The site on this DUF2969 family protein from Enterococcus poses a mixed chemical problem. A β-strand with backbone groups available for hydrogen bonding lies beside a helix where acidic side chains sit among hydrophobic ones, so a partner has to accommodate backbone, charge and nonpolar surface close together. Our minibinder has 72 residues and faces the site with a three-stranded sheet.

Target sequence: MAKKNKDIQVQIQDAQKQVNGKTIEVIQLVIGKKIIGELIPDGKNFQIFVDGNSLGAAKSLDDGIEAVIRNWNLHD

Starting binder: SSLRADFRYLKINGEYYLMVIIYDKKKKERNIFLFNLHGKPHISREELFERFLKMGGLTKKEIEEFVSEYFQ

Here is the predicted structure of the unmutated complex.
Amino acid sequence: MAKKNKDIQVQIQDAQKQVNGKTIEVIQLVIGKKIIGELIPDGKNFQIFVDGNSLGAAKSLDDGIEAVIRNWNLHD
Amino acid sequence: SSLRADFRYLKINGEYYLMVIIYDKKKKERNIFLFNLHGKPHISREELFERFLKMGGLTKKEIEEFVSEYFQ
Repeated sequence: MAKKNKDIQVQIQDAQKQVNGKTIEVIQLVIGKKIIGELIPDGKNFQIFVDGNSLGAAKSLDDGIEAVIRNWNLHD
Repeated sequence: SSLRADFRYLKINGEYYLMVIIYDKKKKERNIFLFNLHGKPHISREELFERFLKMGGLTKKEIEEFVSEYFQ
């Protein structure tokens, strides 16, 4: 079978997490069944997390999505 | 239609991708697609149409609108 990069669909889902007794809203990016990264709204920005590591903040949701995808795409 | 498309060009580890973010204004949901461009500097109108068609979930009218938007 030829190894060819396929077109990829990434889904976004809203989730809630308990942190120190508080509920926070998290935006999760998913490929198949795997959460590939998370974005946490923080004022006008979005904090970026991949594999439990902070990658800083994005100025928009779409910038955050791009950042997660850039970091993730070769870990499989 | 209630769908909007945004396009972003990505180069990731030597591979070119066209990232398409489809926003459904009615449901307030996003679906993101990464179209691998296979090292080409551009994508043709016909190929982009075919890529959207293979994705599924879009009408031909919606695909025509998004393809036209990309090439305008």

Every structure and binding effect described here is computed, not measured. Each variant is made from the best design so far, the parent, and compared with it.

## Position 19

We begin with leucine in place of Met19, which sits on the binder's second strand against Glu66 of the target helix. As a result of this substitution, predicted affinity increases sharply, and the variant becomes the parent. Leu19 keeps the Glu66 contact and reaches target Ile69, while binder Ile21 picks up target Ile65. A shorter, less flexible side chain probably settles more easily against the helix.

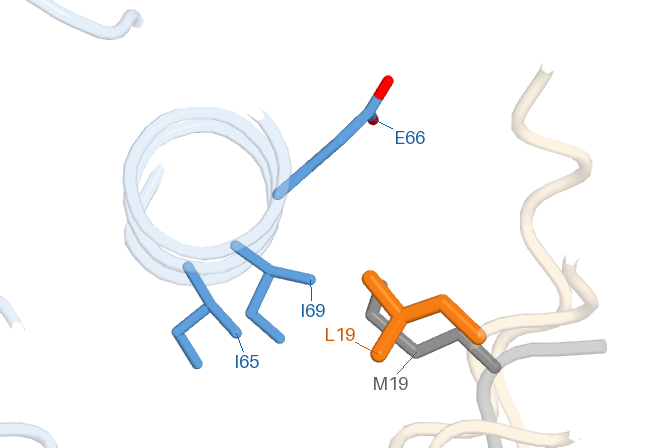
Leucine (orange) in place of Met19 (gray), with target Ile65, Glu66 and Ile69 in blue. These views use one predicted model apiece and draw its polar contacts as dashes; the text counts only contacts that most of the models share.

## Position 36

Next is proline in place of Asn36, a third-strand residue with a backbone hydrogen bond to target Asp7. The predicted affinity of this variant, set against the parent, comes out even, so Asn36 stays. Proline gives up the hydrogen bond and rests on target Lys6, apparently a fair exchange.

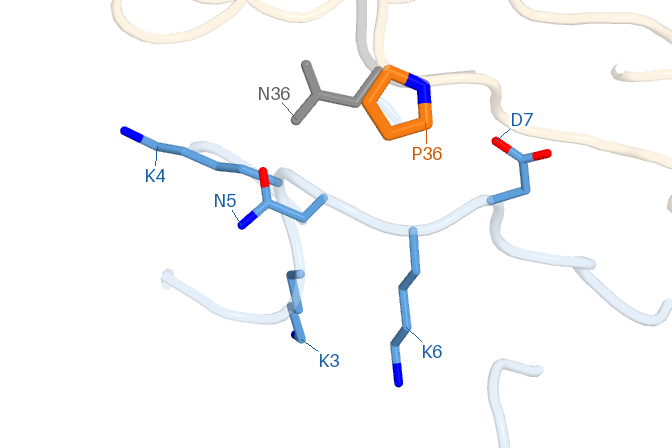
Proline in place of Asn36, beside the target loop from Lys3 to Asp7.

## Position 31

Valine in place of Asn31 alters a third-strand residue that only grazes target Gln9. With valine built in, the target is predicted to find the binder a tighter partner, and the substitution is carried forward. Val31 is just as marginal a contact, though neighbouring Arg30 now leans on target Ile12. Valine favors β-structure, so it may help by steadying the strand.

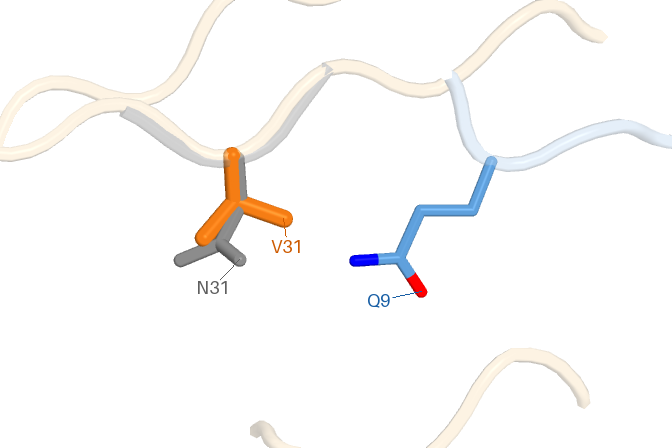
Valine in place of Asn31, near target Gln9.

## Position 11

Glutamate in place of Lys11 reverses a charge on the first strand, at the fringe of target Arg70. Assuming the binder acquires it, the complex is expected to be as stable as before, and the parent stands. Glutamate also scarcely reaches Arg70, presumably too far off for the opposite charges to matter.

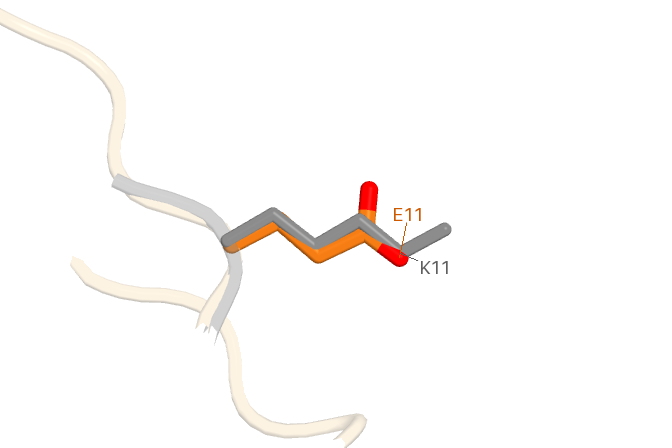
Glutamate in place of Lys11, with no target residue close enough to draw.

## Position 8

This variant has valine in place of Arg8. From the first strand, the arginine lies across target Asp62, Asp63 and Glu66, forming salt bridges with Asp63 and Glu66. As a result of the substitution, computed affinity falls steeply, so Arg8 is kept.

Valine touches only Glu66, and the binder shifts, its Ile12 leaving target Arg70 and Leu74 and its Tyr17 leaving target Asn73. The long, positive side chain seems both to complement the acidic patch and to hold the sheet in position.

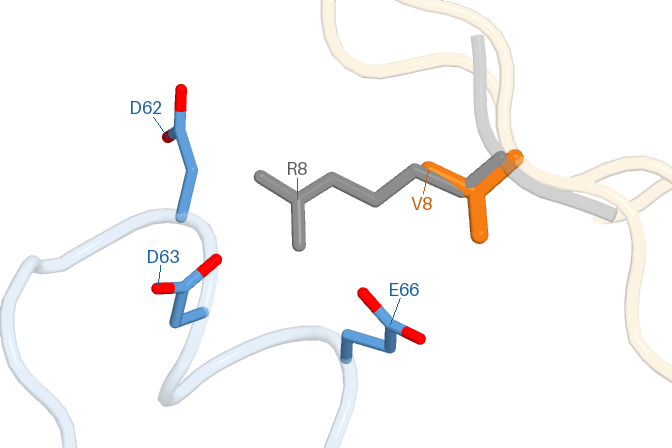
Valine in place of Arg8, facing target Asp62, Asp63 and Glu66.

## Position 11 again

Glutamine in place of Lys11 neutralizes the residue that skims target Arg70. Set against the parent, the variant's modelled affinity comes out level, and lysine remains. Glutamine hardly meets Arg70 either. With positive, negative and neutral side chains faring alike, charge appears unimportant here.

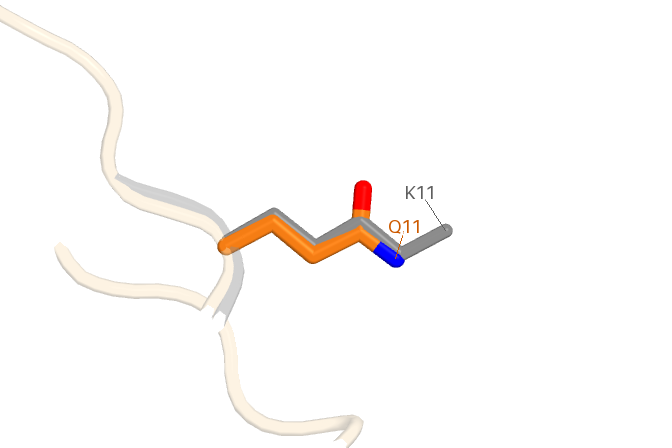
Glutamine in place of Lys11, with no target residue near enough to show.

## Position 51

On the binder's first helix we have lysine in place of Arg51, which lies against target Asp7 in a salt bridge. If lysine is engineered in, the target is expected to find an unchanged partner, and the parent is retained. Lysine preserves the salt bridge while some packing elsewhere rearranges, which suggests that either positive group will serve.

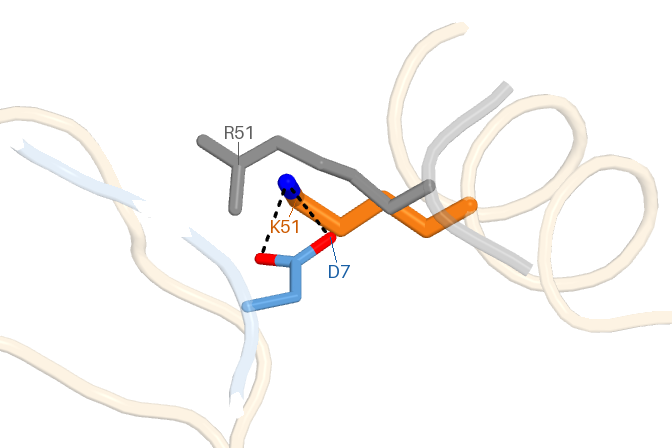
Lysine in place of Arg51, next to target Asp7.

## Positions 17, 30 and 34

This variant combines tryptophan in place of Tyr17, glutamate in place of Arg30 and proline in place of Leu34. In the parent, Tyr17 on the second strand touches target Asn73. On the third strand, Arg30 lies over target Ile12 and Leu61 and pairs with target Asp62, while Leu34 bonds backbone to backbone with target Ile8 and contacts target Ile69. Assuming the binder acquires all three, the complex is predicted to be far less stable, and none is kept.

The binder docks differently, with Trp17 on target Ile65 and Glu66, Pro34 on target Glu66, Ile69 and Arg70, and Glu30 without a lasting contact. Proline lacks the amide hydrogen used in strand pairing, and glutamate would face an acidic residue in the old arrangement. Both are plausible causes, but the effects cannot be separated.

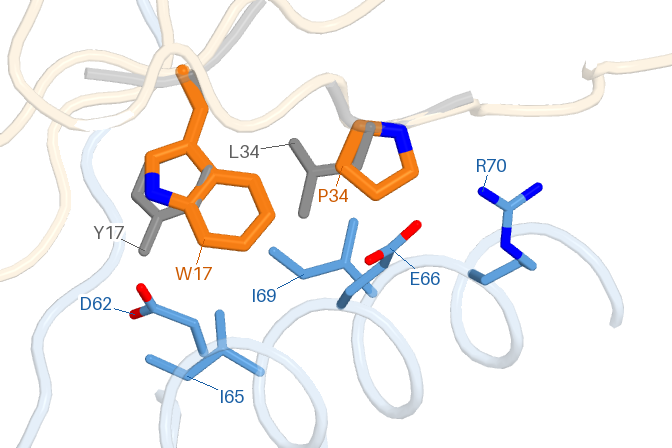
Proline in place of Leu34 and tryptophan in place of Tyr17, with the old binder laid onto the new pose beside target Asp62, Ile65, Glu66, Ile69 and Arg70.

## Positions 32, 34 and 66

Here we have alanine in place of Ile32, histidine in place of Leu34 and valine in place of Phe66. Binder Ile32 pairs its backbone with target Val10 and nestles among target Val10, Ile12 and Ile65. Leu34 pairs with target Ile8 and touches Ile69, while Phe66, on the binder's second helix, has no consistent target contact. As a result of these substitutions, predicted affinity increases, and all three pass into the new parent.

The backbone pairing survives at both strand positions, although Ala32 loses the side-chain packing. His34 keeps target Ile69, adds Trp72 and hydrogen-bonds to Asn73, and Val66 stays out of the interface. Elsewhere, binder Glu15 gains a salt bridge to target Lys3, and binder Asn36 loses its bond to target Asp7. The histidine contacts are a tempting explanation, but the gain belongs to the set.

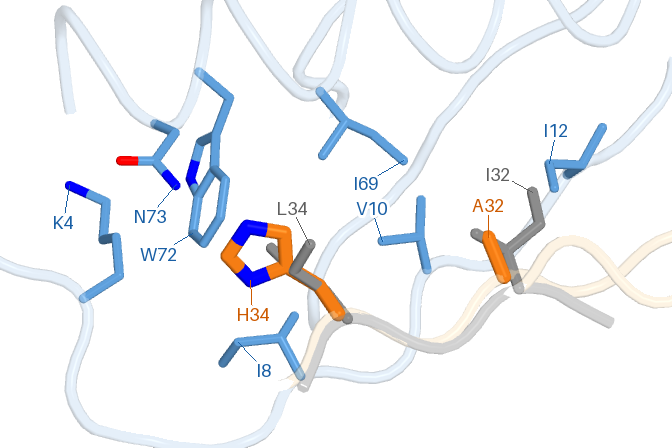
Histidine in place of Leu34 and alanine in place of Ile32, with target Ile8, Val10, Ile12, Ile69, Trp72 and Asn73.

## Position 30

Asparagine in place of Arg30 changes the residue that covers target Ile12 and Leu61 and forms a salt bridge with target Asp62. The computed affinity of this variant comes out far behind the parent's, and Arg30 stays. Asparagine retains only the Ile12 contact, and binder Arg8 no longer packs against target Glu66. Arginine probably suits this spot because its aliphatic stem covers hydrophobic surface while its tip reaches the carboxylate.

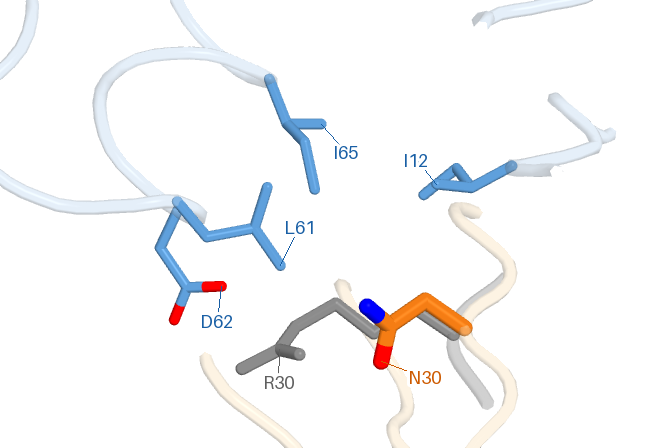
Asparagine in place of Arg30, among target Ile12, Leu61, Asp62 and Ile65.

## Position 17

Now tryptophan in place of Tyr17 comes alone, in a parent whose tyrosine touches target Lys4 and Asn73. If it is built in, the target is predicted to find the binder neither tighter nor looser, so tyrosine remains. The larger ring keeps Asn73 and trades Lys4 for target Asn5 and Lys6. There seems to be room beside this loop for either aromatic.

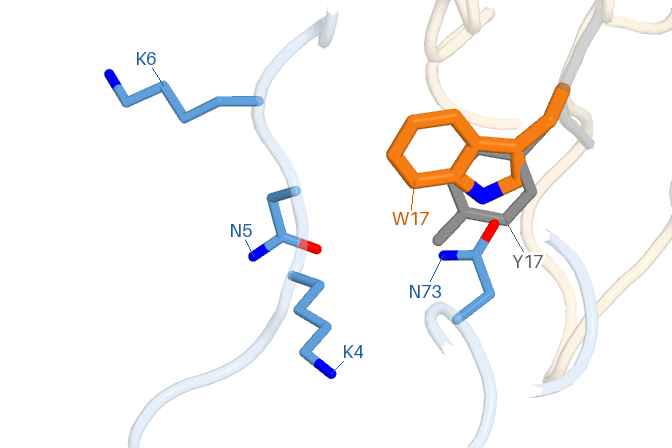
Tryptophan in place of Tyr17, with target Lys4, Asn5, Lys6 and Asn73.

## Position 34

Phenylalanine in place of His34 exchanges the ring that contacts target Ile69 and Trp72 and hydrogen-bonds to Asn73. With this substitution, the modelled complex is as stable as before, and histidine is kept. Phenylalanine maintains the backbone pairing and packs among target Ile8, Ile69, Trp72 and Asn73, while binder Tyr17 now hydrogen-bonds to Asn73. The histidine's own side-chain bond therefore looks replaceable.

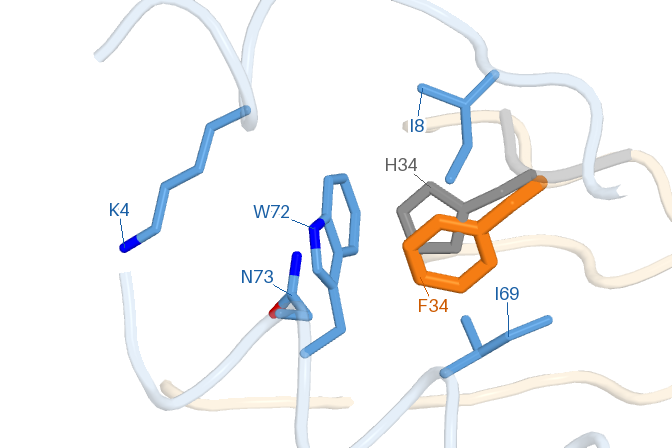
Phenylalanine in place of His34, surrounded by target Lys4, Ile8, Ile69, Trp72 and Asn73.

## Positions 6, 12 and 32

This variant carries lysine in place of Asp6, tryptophan in place of Ile12 and arginine in place of Ala32. On the binder's first strand, Asp6 sits against the like-charged target Asp62, and Ile12 rests on target Arg70, Asn73 and Leu74. Ala32 pairs with the backbone of target Val10. As a result of the three substitutions, predicted affinity decreases greatly, and the parent stands.

Lys6 makes no steady contact, and Trp12 lies on target Ile69, Arg70 and Asn73. Arg32 keeps its backbone bond, touches target Ile65 and forms salt bridges with target Asp62 and Glu66. Meanwhile binder Arg8 switches its salt bridge from target Asp63 to Asp62. The new arginine may be crowding Arg8 on the acidic patch, though either of the other substitutions could contribute.

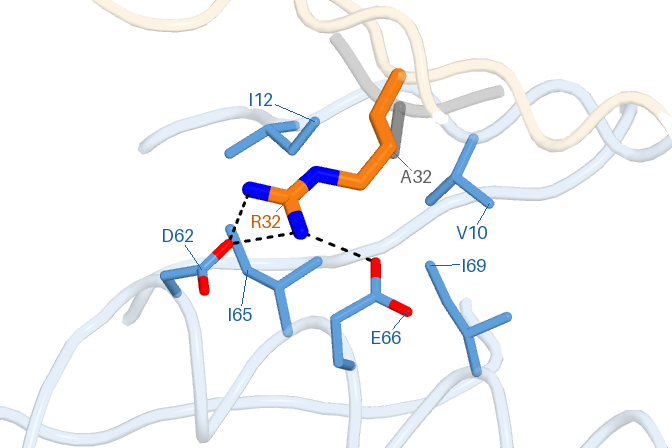
Arginine in place of Ala32, with target Val10, Ile12, Asp62, Ile65, Glu66 and Ile69.

## Position 34 again

Methionine in place of His34 puts a flexible chain where the ring meets target Ile69, Trp72 and Asn73. Its predicted affinity, set against the parent, comes out even, and His34 stays. Methionine holds the backbone pairing and touches target Ile8, Ile69 and Asn73, but not Trp72. A ring is apparently optional so long as the pairing and the Ile69 contact persist.

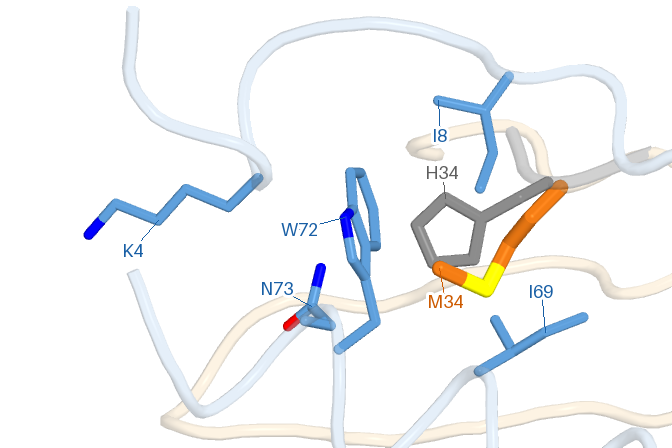
Methionine in place of His34, near target Lys4, Ile8, Ile69, Trp72 and Asn73.

## Position 13

Valine in place of Asn13 falls in the loop between the binder's first two strands, where asparagine touches target Met1. If valine is engineered in, the target is expected to find much the same partner, and it is not adopted. Valine merely brushes target Leu74. The salt bridge from binder Glu15 to target Lys3 also disappears, which suggests that it contributes little.

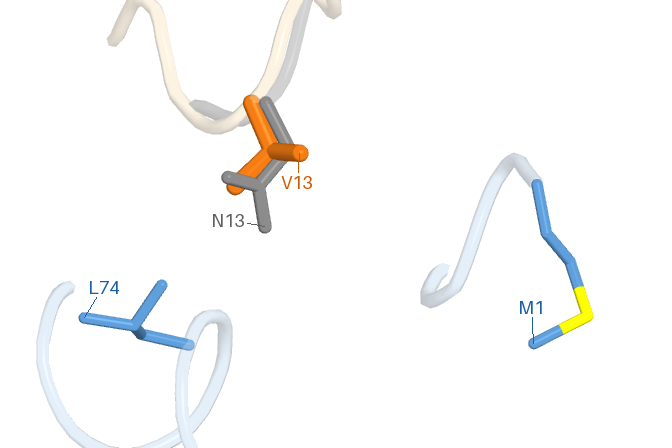
Valine in place of Asn13, with target Met1 and Leu74.

## Positions 17, 19 and 31

Here tryptophan in place of Tyr17 comes with aspartate in place of Leu19 and lysine in place of Val31. In the parent, Tyr17 touches target Lys4 and Asn73, Leu19 touches target Glu66 and Ile69, and Val31 touches target Gln9. Assuming the binder acquires all three, the complex is predicted to be much less stable, and the variant is dropped.

The binder cannot be placed reliably, so there are no new contacts to interpret. Since Trp17 alone is tolerated, suspicion falls on the other two, particularly aspartate, which would bring a negative charge up against target Glu66. That remains an inference.

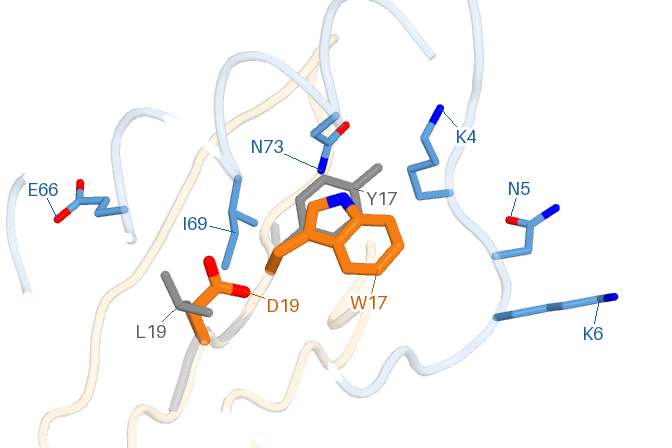
Aspartate in place of Leu19 and tryptophan in place of Tyr17, with the variant laid onto the parent's pose beside target Lys4, Asn5, Lys6, Glu66, Ile69 and Asn73.

## Position 19 again

Threonine in place of Leu19 shortens the side chain lying on target Glu66 and Ile69. With this substitution, computed affinity holds, and leucine is retained. Threonine only grazes Ile69, while binder Leu10 gains target Arg70 and binder His34 gains target Ile8. These adjustments may compensate, or leucine's advantage over methionine may owe more to compact shape than to contact with Ile69.

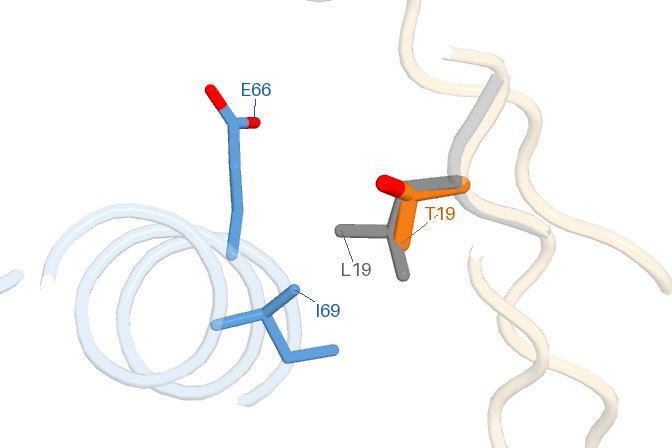
Threonine in place of Leu19, opposite target Glu66 and Ile69.

## The design and its target

The best design overall has leucine in place of Met19, valine in place of Asn31, alanine in place of Ile32, histidine in place of Leu34 and valine in place of Phe66. It is predicted to bind far better than the start, with a confidently modelled interface.

Final binder: SSLRADFRYLKINGEYYLLVIIYDKKKKERVAFHFNLHGKPHISREELFERFLKMGGLTKKEIEEVVSEYFQ

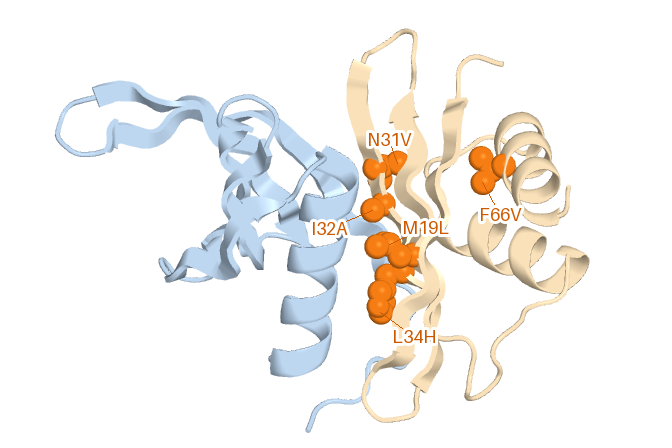
The whole final complex, with the target pale blue, the binder pale orange and the side chains that differ from the start as orange spheres.

The predictions favor a binder that pairs its third strand, at positions 32 and 34, with the backbone of target Val10 and Ile8, and that brings long, positive side chains to target Asp62, Asp63 and Glu66. Binder Arg8 and Arg30 are the clearest requirements, since a short neutral replacement for either is very costly. At binder position 51, arginine or lysine serves equally opposite target Asp7.

Against the target helix, the models favor a compact, uncharged residue at binder position 19, either leucine or threonine, and accept histidine, phenylalanine or methionine at 34. Valine is preferred to asparagine at 31, alanine suffices at 32, and either tyrosine or tryptophan fits at 17. Binder positions 11 and 13 are indifferent to the substitutions tried.

The chief thing to avoid is losing Arg8 or Arg30. Less certainly, because they appear only in combinations, the predictions also argue against proline at binder position 34, acidic residues at 19 or 30, and an extra arginine at 32 competing for the same acidic patch.